# Mutating a nanobody against a DUF503 domain protein

Target, a DUF503 domain-containing protein from Desulfuromonadia: MIVGTARFDLRLHGVQSLKQKRSVIQRLLHQLRTSCPVSVAEVGHNDLLQRSLIGACIVSTSEELIDSVLRRLETKIETSGSVEMIDSETELIHYGELLH

Starting nanobody: EVQLVESGGGLVQAGGSLRLSCAASGSTFTSIRSRWYRQAPGKQRELVASINNKGRAIYVDSVKGRFTISRDNAENTLYLQMNSLKPEDTAVYYCWDRYKENLDEDYWGQGTQVTVSS

Predicted complex (target, then binder):
């Protein structure tokens, strides 16, 4: 079992209220969920109007599949035009098959 | 302070190639992400390609397979290899960078003109 994770540090230009921020972020999260087989959520910078940290994860037995999916996520965010990606970080976590 | 200077633009026939360079002058800042943008007359500036600090490149659909972004961290220089150029690629091309040392600032070059004749 392999778990792929990604974190996307985003800047939200022109956001002036928490309500506006939630609208922008919810729209982005829905776009990502419909295009990729991932769980995604805002996981940081929740109290900052013009920043957001988006976390994503996927489970598979294939590192190649995980890498392909996480690259598609990064591409959709970078080319969206709705947010600016400051940085991204991905990680693969390997687990044994035995449950303890 | 970092200053970005583009070079390598010019006039080329359709089907031709150009290689753009973006040299960073100043201290040894650590790039997190670099981008090439372009702006055609009467249009908004648009992303062309980006590359992160691990060498992962992203391209917009209109340039995939024709353009290659790369970065030489030892030379602190960003490149854009542009092959199979089309008249639609005519624009001023700008380099952009984000550095670890100042996450609140982005850095822009002055731009280099690329003109593709049919």
């Amino acid at each position: 079992m392999i778990v792929g994770t990604a974190r996307f540090d985003l800047r939200l230009h022109g956001v002036q209220s928490l309500k506006q921020k939630r609208s922008v972020i919810q729209r982005l999260l829905h776009q990502l969920r419909t295009s990729c087989p991932v769980s995604v959520a805002e996981v940081g910078h929740n109290d900052l109007l013009q920043r957001s940290l988006i976390g994503a994860c996927i489970v598979s037995t294939s590192e190649e599949l995980i890498d392909s999916v996480l690259r598609r996520l990064e591409t959709k965010i970078e080319t969206s035009g709705s947010v600016e990606m400051i940085d991204s970080e991905t990680e693969l976590i390997h687990y044994g098959e035995l449950l303890h | 302070e970092v200053q970005l200077v583009e070079s390598g633009g010019g006039l080329v026939q359709a089907g031709g190639s150009l290689r753009l360079s973006c040299a960073a002058s100043g201290s040894t800042f650590t790039s997190i992400r670099s981008r090439w943008y372009r702006q055609a007359p009467g249009k908004q500036r648009e992303l062309v390609a980006s590359i992160n600090n691990k060498g992962r490149a992203i391209y917009v659909d209109s340039v995939k397979g024709r353009f290659t972004i790369s970065r030489d961290n030892a030379e602190n220089t960003l490149y854009l290899q542009m092959n199979s150029l089309k008249p639609e690629d005519t624009a001023v091309y700008y380099c952009w960078d984000r550095y670890k040392e100042n996450l609140d600032e982005d850095y822009w070059g002055q731009g280099t003109q690329v003109t593709v004749s049919s």

Residues are numbered sequentially along each chain, without an antibody numbering scheme. Every structure and binding outcome here is a computational prediction, not a measurement.

The site combines a target helix, bearing R71, E74, T75, E78 and T79, with strands that include R11 and residues E84 to T90. It is rich in acidic side chains. The nanobody approaches the helix mainly through CDR1 and CDR2, while CDR3 lies near target R11, E84 and I86. Each variant is built on and compared with the working design, initially the starting sequence.

## R33->H/R35->K/S50->P/K54->R

Relative to the working design, these mutations seem to disfavor complex formation strongly. The variant has no reliable pose. In the parent, binder R33, R35 and S50 all engage target E78, and binder K54 pairs with target E89. Changing three partners of one carboxylate together plausibly disrupts their network. The set is discarded.

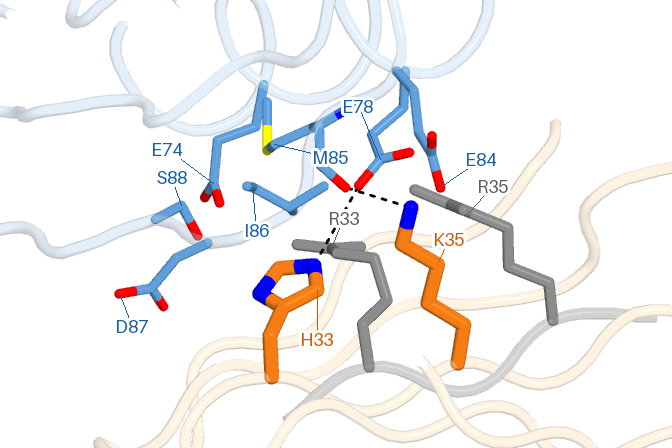
R33->H and R35->K near target E74, E78 and E84 to S88, with old side chains gray, new ones orange and target residues blue. In every panel, a dashed line is a polar contact in that particular model; the text follows the consensus of the predictions, so the two can differ.

## I32->K/K54->N/I58->N/D104->W

With this set, the predicted interaction is severely undermined. No dependable complex emerges, so only the former contacts can be read. Binder I32 rested on target D87, and binder I58 on the target helix, while binder K54 and D104 made salt bridges. Losing nonpolar packing and charge pairing together may explain why the starting design stays ahead.

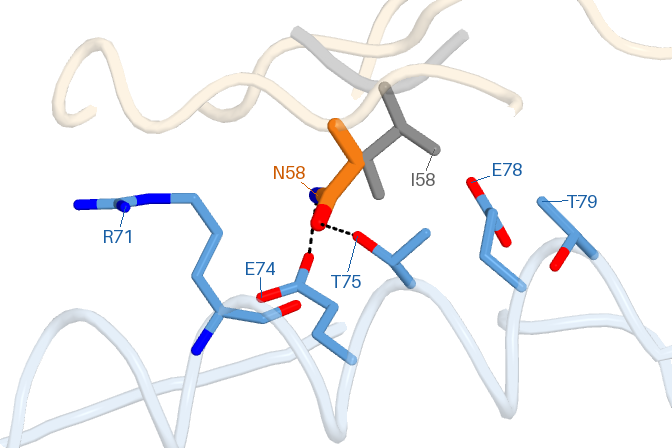
I58->N beside target R71, E74, T75, E78 and T79.

## R35->K/D106->N

This variant may well bind less tightly than the working design, according to the prediction. In CDR1, K35 keeps the salt bridge to target E78 and the hydrogen bond to the target M85 backbone, but loses arginine's packing. In CDR3, N106 turns a like-charge approach to target E84 into a hydrogen bond. That looks favorable, yet binder I32 loses its packing on target D87, and binder D104 its salt bridge to target R11. The pair is not adopted.

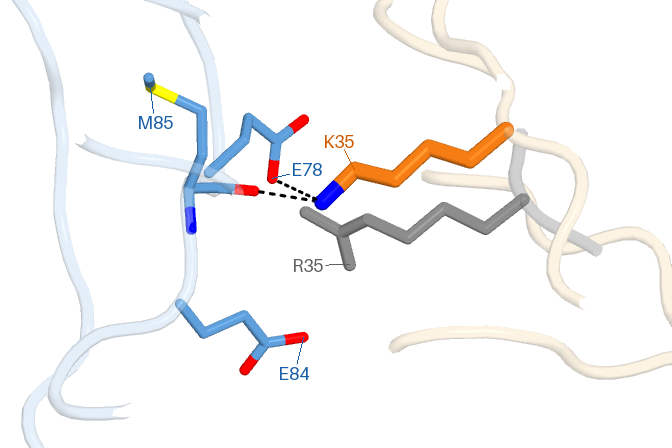
R35->K with target E78, E84 and M85.

## I32->N/R33->K

These CDR1 mutations seem to hurt predicted binding badly. The variant cannot be placed with confidence. Binder R33 had bridged target E74 and E78 while hydrogen bonding to target S88. Lysine keeps the charge but lacks the broad guanidinium group that can serve several partners, although the loss of binder I32 may also contribute. Neither is kept.

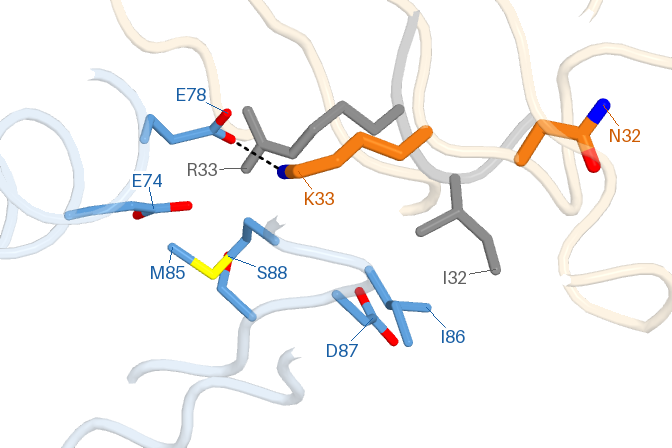
R33->K and I32->N near target E74, E78 and M85 to S88.

## R35->K/R98->P/D106->N

Against the working design, this variant is predicted to be better. It differs from R35->K/D106->N only by R98->P, so proline makes the difference in this background. Binder R98 paired with target E84 but also sat near the positive target R11. P98 gives up both and still packs against target I86. Relief of repulsion, or a stiffer CDR3, may outweigh the lost salt bridge.

Binder K35 holds its polar contacts, R33 gains packing on target M85 and I86, and binder W96 hydrogen bonds to target E84. Binder N106 has no lasting contact, and K54 releases target E89. This variant becomes the working design.

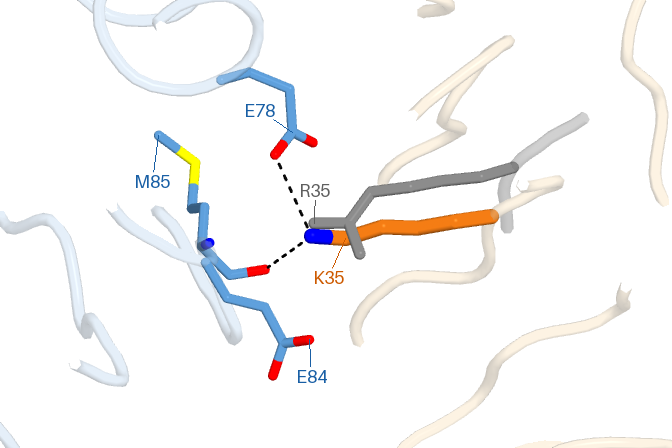
R35->K alongside target E78, E84 and M85.

## K35->N/S50->H/L103->Q

These mutations seem to weigh heavily against complex formation, and no trustworthy pose is found. N35 removes a positive charge from beside target E78, while H50 puts a ring where a small hydroxyl bonded to that glutamate. In CDR3, L103 bonded to target R11 through its backbone, so its side chain's role is unclear. The working design stands.

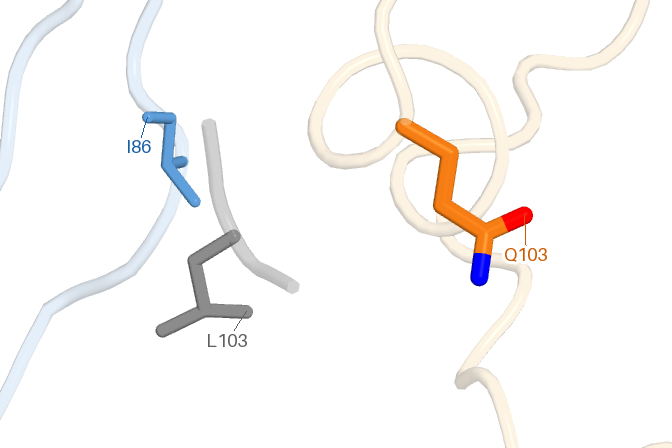
L103->Q near target I86, with the variant laid onto the earlier design's pose.

## R33->K/S50->N

The modelled interaction is greatly weakened by this pair, and the pose becomes uncertain. Both mutations preserve a general character, positive or polar, but alter the geometry of a partner of target E78. The inference is that this region needs particular shapes as well as suitable chemistry. Both are dropped.

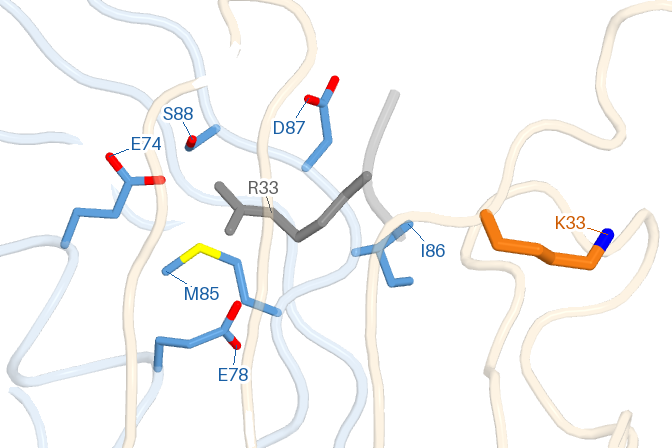
R33->K near target E74, E78 and M85 to S88, with the variant laid onto the earlier design's pose.

## W96->R/E105->D

This variant is expected to bind about as tightly as the working design. At the base of CDR3, R96 replaces tryptophan's hydrogen bond to target E84 with a salt bridge, but brings positive charge near target R11. The two effects may cancel. Binder Y37 and P98 gain contacts, while D105 only grazes the target. The working design is retained.

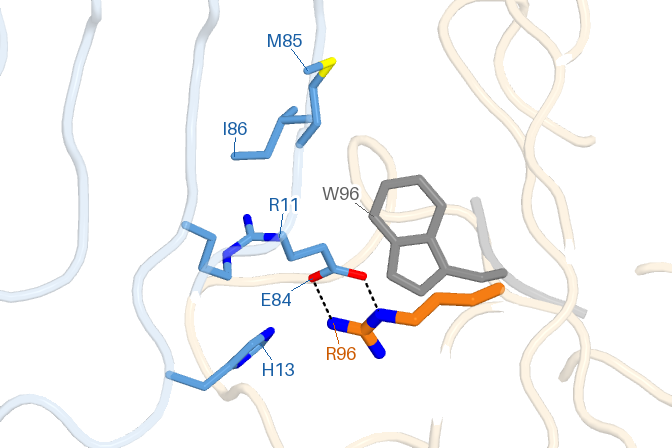
W96->R among target R11, H13, E84, M85 and I86.

## R33->K/I58->L/D104->E

This set seems very harmful to predicted binding. Binder K33 still pairs with target E74 but loses target E78 and the hydrogen bond to S88. Binder L58 shifts toward target R71, leaving T75 and E78, and binder S50 also loses its hydrogen bond to E78. New contacts, including a backbone bond from binder E104 to target R11, apparently cannot offset the stripping of that glutamate. The set is rejected.

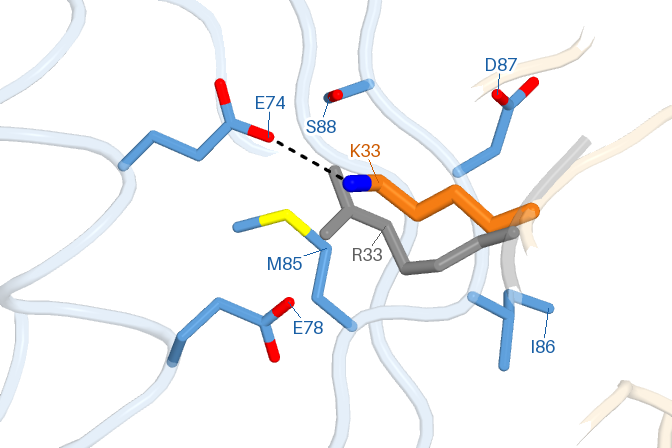
R33->K with target E74, E78 and M85 to S88.

## K35->R/K100->P/E105->L/N106->D

The prediction places this variant far below the working design. Binder R35 adds a salt bridge to target E84, and binder D106 adds one to target R11, although it again crowds E84 with like charge. Binder P100 and L105 make little or no contact. Meanwhile, binder R33 and P98 both lose their packing on target I86, suggesting that extra ion pairs are a poor exchange for this nonpolar contact. Nothing carries forward.

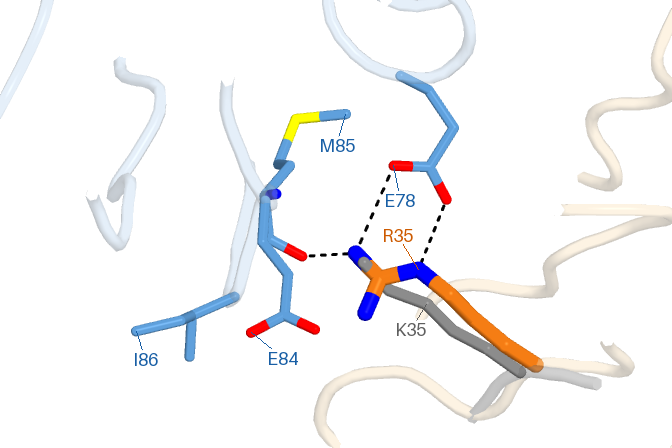
K35->R near target E78, E84, M85 and I86.

## S50->K/K54->T/D104->E

Compared with the working design, this set seems to disfavor the complex sharply, leaving no credible pose. Binder K54 and D104 had only marginal contacts, so suspicion falls on S50 in CDR2. Lysine complements the charge of target E78 but may be too long for the space serine occupies. The set is abandoned.

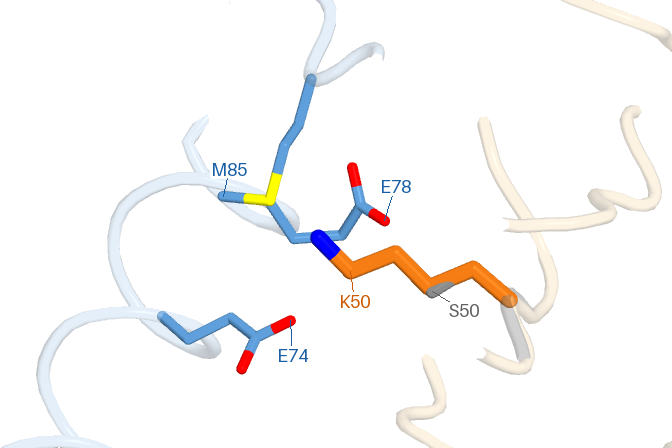
S50->K near target E74, E78 and M85, with the variant laid onto the earlier design's pose.

## R56->K/I58->Y/L103->F

With these changes, the computed interaction suffers greatly, and the binding geometry is unresolved. K56 retains a positive charge where arginine paired with target E74 and lay close to target R71. Y58 puts a large ring where isoleucine fitted the target helix, and F103 enlarges a CDR3 residue near target R11. Poor fit is plausible, but no single cause is isolated. None is kept.

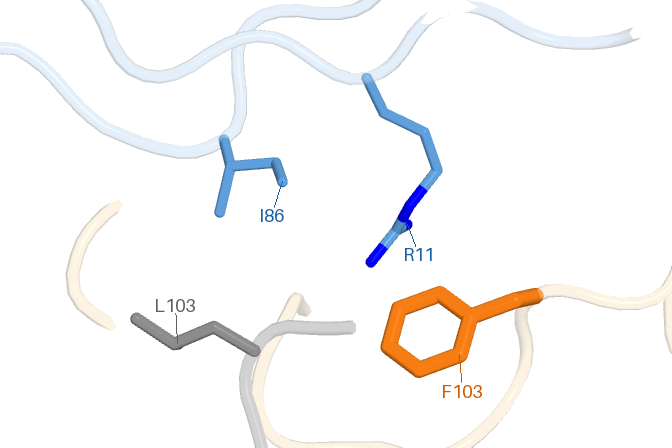
L103->F near target R11 and I86, with the variant laid onto the earlier design's pose.

## S31->G/R56->N

This variant may well bind more tightly than the working design in the model. Neutral N56 in CDR2 surrenders the salt bridge to target E74 but ends the like-charge encounter with target R71. Nearby, binder N52 and N53 gain hydrogen bonds to target E74 and E89. Binder W96 gains packing on target I86, while binder I32 and R33 lose some of theirs. Reduced repulsion is a reasonable explanation, though G31, which makes no steady contact, could affect CDR1 shape. Both mutations enter the working design.

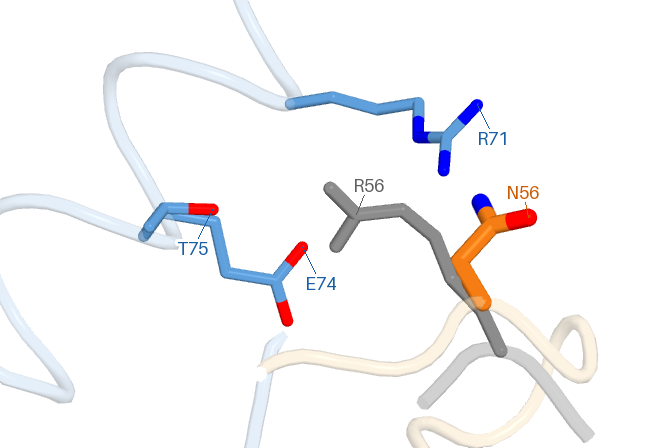
R56->N beside target R71, E74 and T75.

## S50->N/E101->R/N102->Y

These mutations seem to damage predicted binding severely, and no convincing complex forms. Binder E101 and N102 in CDR3 had no persistent contacts, whereas S50 bonded to and packed against target E78. Disturbing that close fit is the simplest reading, although the loop changes cannot be excluded. The working design is unchanged.

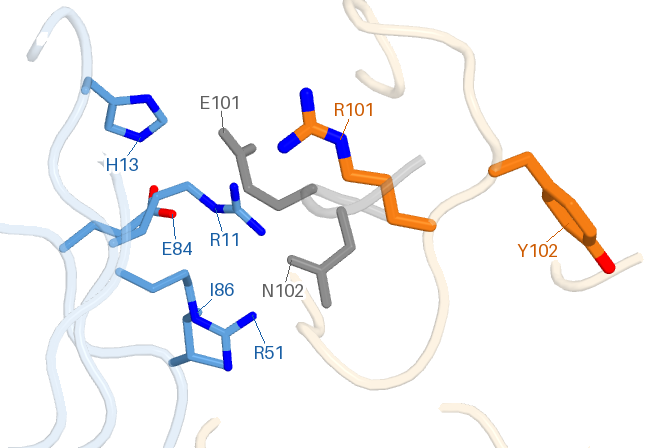
E101->R and N102->Y near target R11, H13, R51, E84 and I86, with the variant laid onto the earlier design's pose.

## R33->H/Y59->W

This pair is predicted to be far worse than the working design. Binder H33 hydrogen bonds to target E78 and packs against M85 and I86, but both of arginine's salt bridges and its bond to target S88 disappear. Binder residue 59 only brushes target T79 before and after, so the shorter, largely neutral histidine is the likelier cause. The pair is discarded.

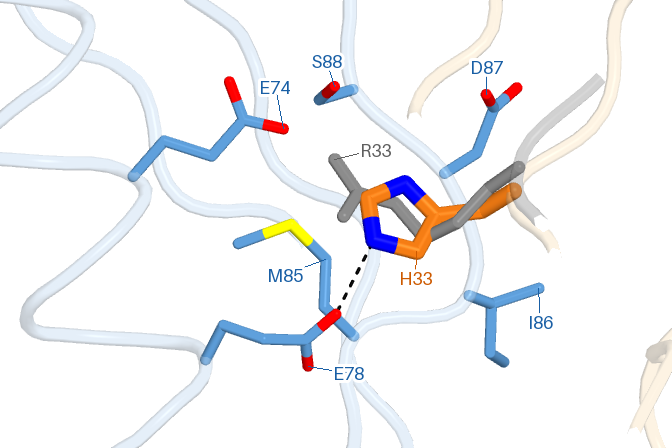
R33->H with target E74, E78 and M85 to S88.

## F29->L/T30->S/Y99->D/E105->Y

Relative to the working design, these mutations seem to favor complex formation. None of the four positions had a steady contact, and afterward only Y105 skims target R11. Elsewhere, binder I32 regains target D87, and binder R33 and L103 pack against target I86 as binder W96 leaves it. The mutated residues' own contacts do not explain the gain, which may reflect altered CDR1 and CDR3 conformations. All four join the working design.

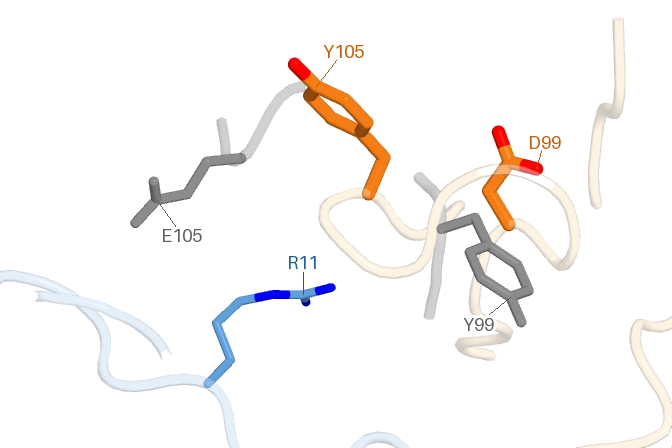
E105->Y and Y99->D with target R11, with the old binder laid onto the new pose.

## K35->R/N56->R/E101->D/L103->I

With this set, the predicted interaction is substantially undermined. Binder R35 again adds a salt bridge to target E84, and binder R33 again loses target I86. Binder R56 restores the like-charge contact with target R71, while binder N52 and K54 lose hydrogen bonds. Binder I103 gives up both the backbone bond to target R11 and packing on I86, and binder D101 stays out of contact. These losses probably outweigh the added ion pair, and the set is not adopted.

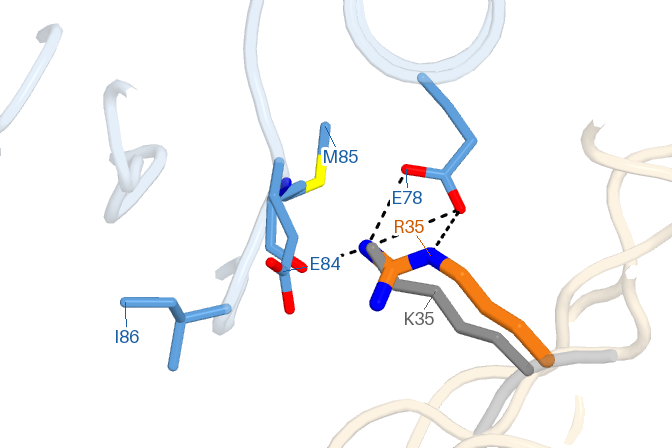
K35->R beside target E78, E84, M85 and I86.

## The resulting design

The best design overall is the working design that took up F29->L/T30->S/Y99->D/E105->Y: EVQLVESGGGLVQAGGSLRLSCAASGSTLSGIRSKWYRQAPGKQRELVASINNKGNAIYVDSVKGRFTISRDNAENTLYLQMNSLKPEDTAVYYCWDPDKENLDYNYWGQGTQVTVSS

It also carries S31->G/R35->K/R56->N/R98->P/D106->N. It is predicted to bind far better than the start, with a confidently modelled interface.

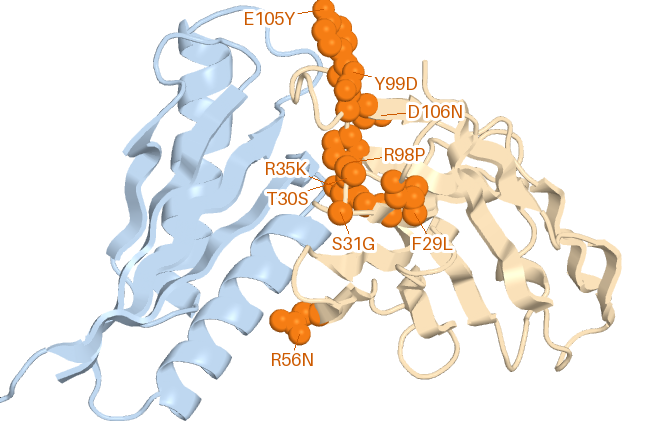
The whole final complex, with the target pale blue, the binder pale orange and side chains that differ from the start as orange spheres.

## What this target wants from a binder

The predictions favor a close-fitting network around target E78: arginine at binder position 33, which also reaches target E74 and S88, lysine at 35, a small serine at 50 and isoleucine at 58. Every variant replacing R33, S50 or I58 fares far worse, although always alongside other mutations. Lysine at 35 is favored only in combination with P98.

On the strands, the predictions favor packing against target I86 by binder R33, P98 and L103. Binder N52, N53 and K54 add hydrogen bonds to target E74, E89 and T90, while binder L103, D104 and N106 bond to target R11, and D104 pairs with target R51.

Although the site is acidic, the models favor neutral residues at binder positions 56 and 98, beside target R71 and R11. They argue against positive charge at those positions, larger residues at 50, and salt bridges gained at the expense of packing on target I86.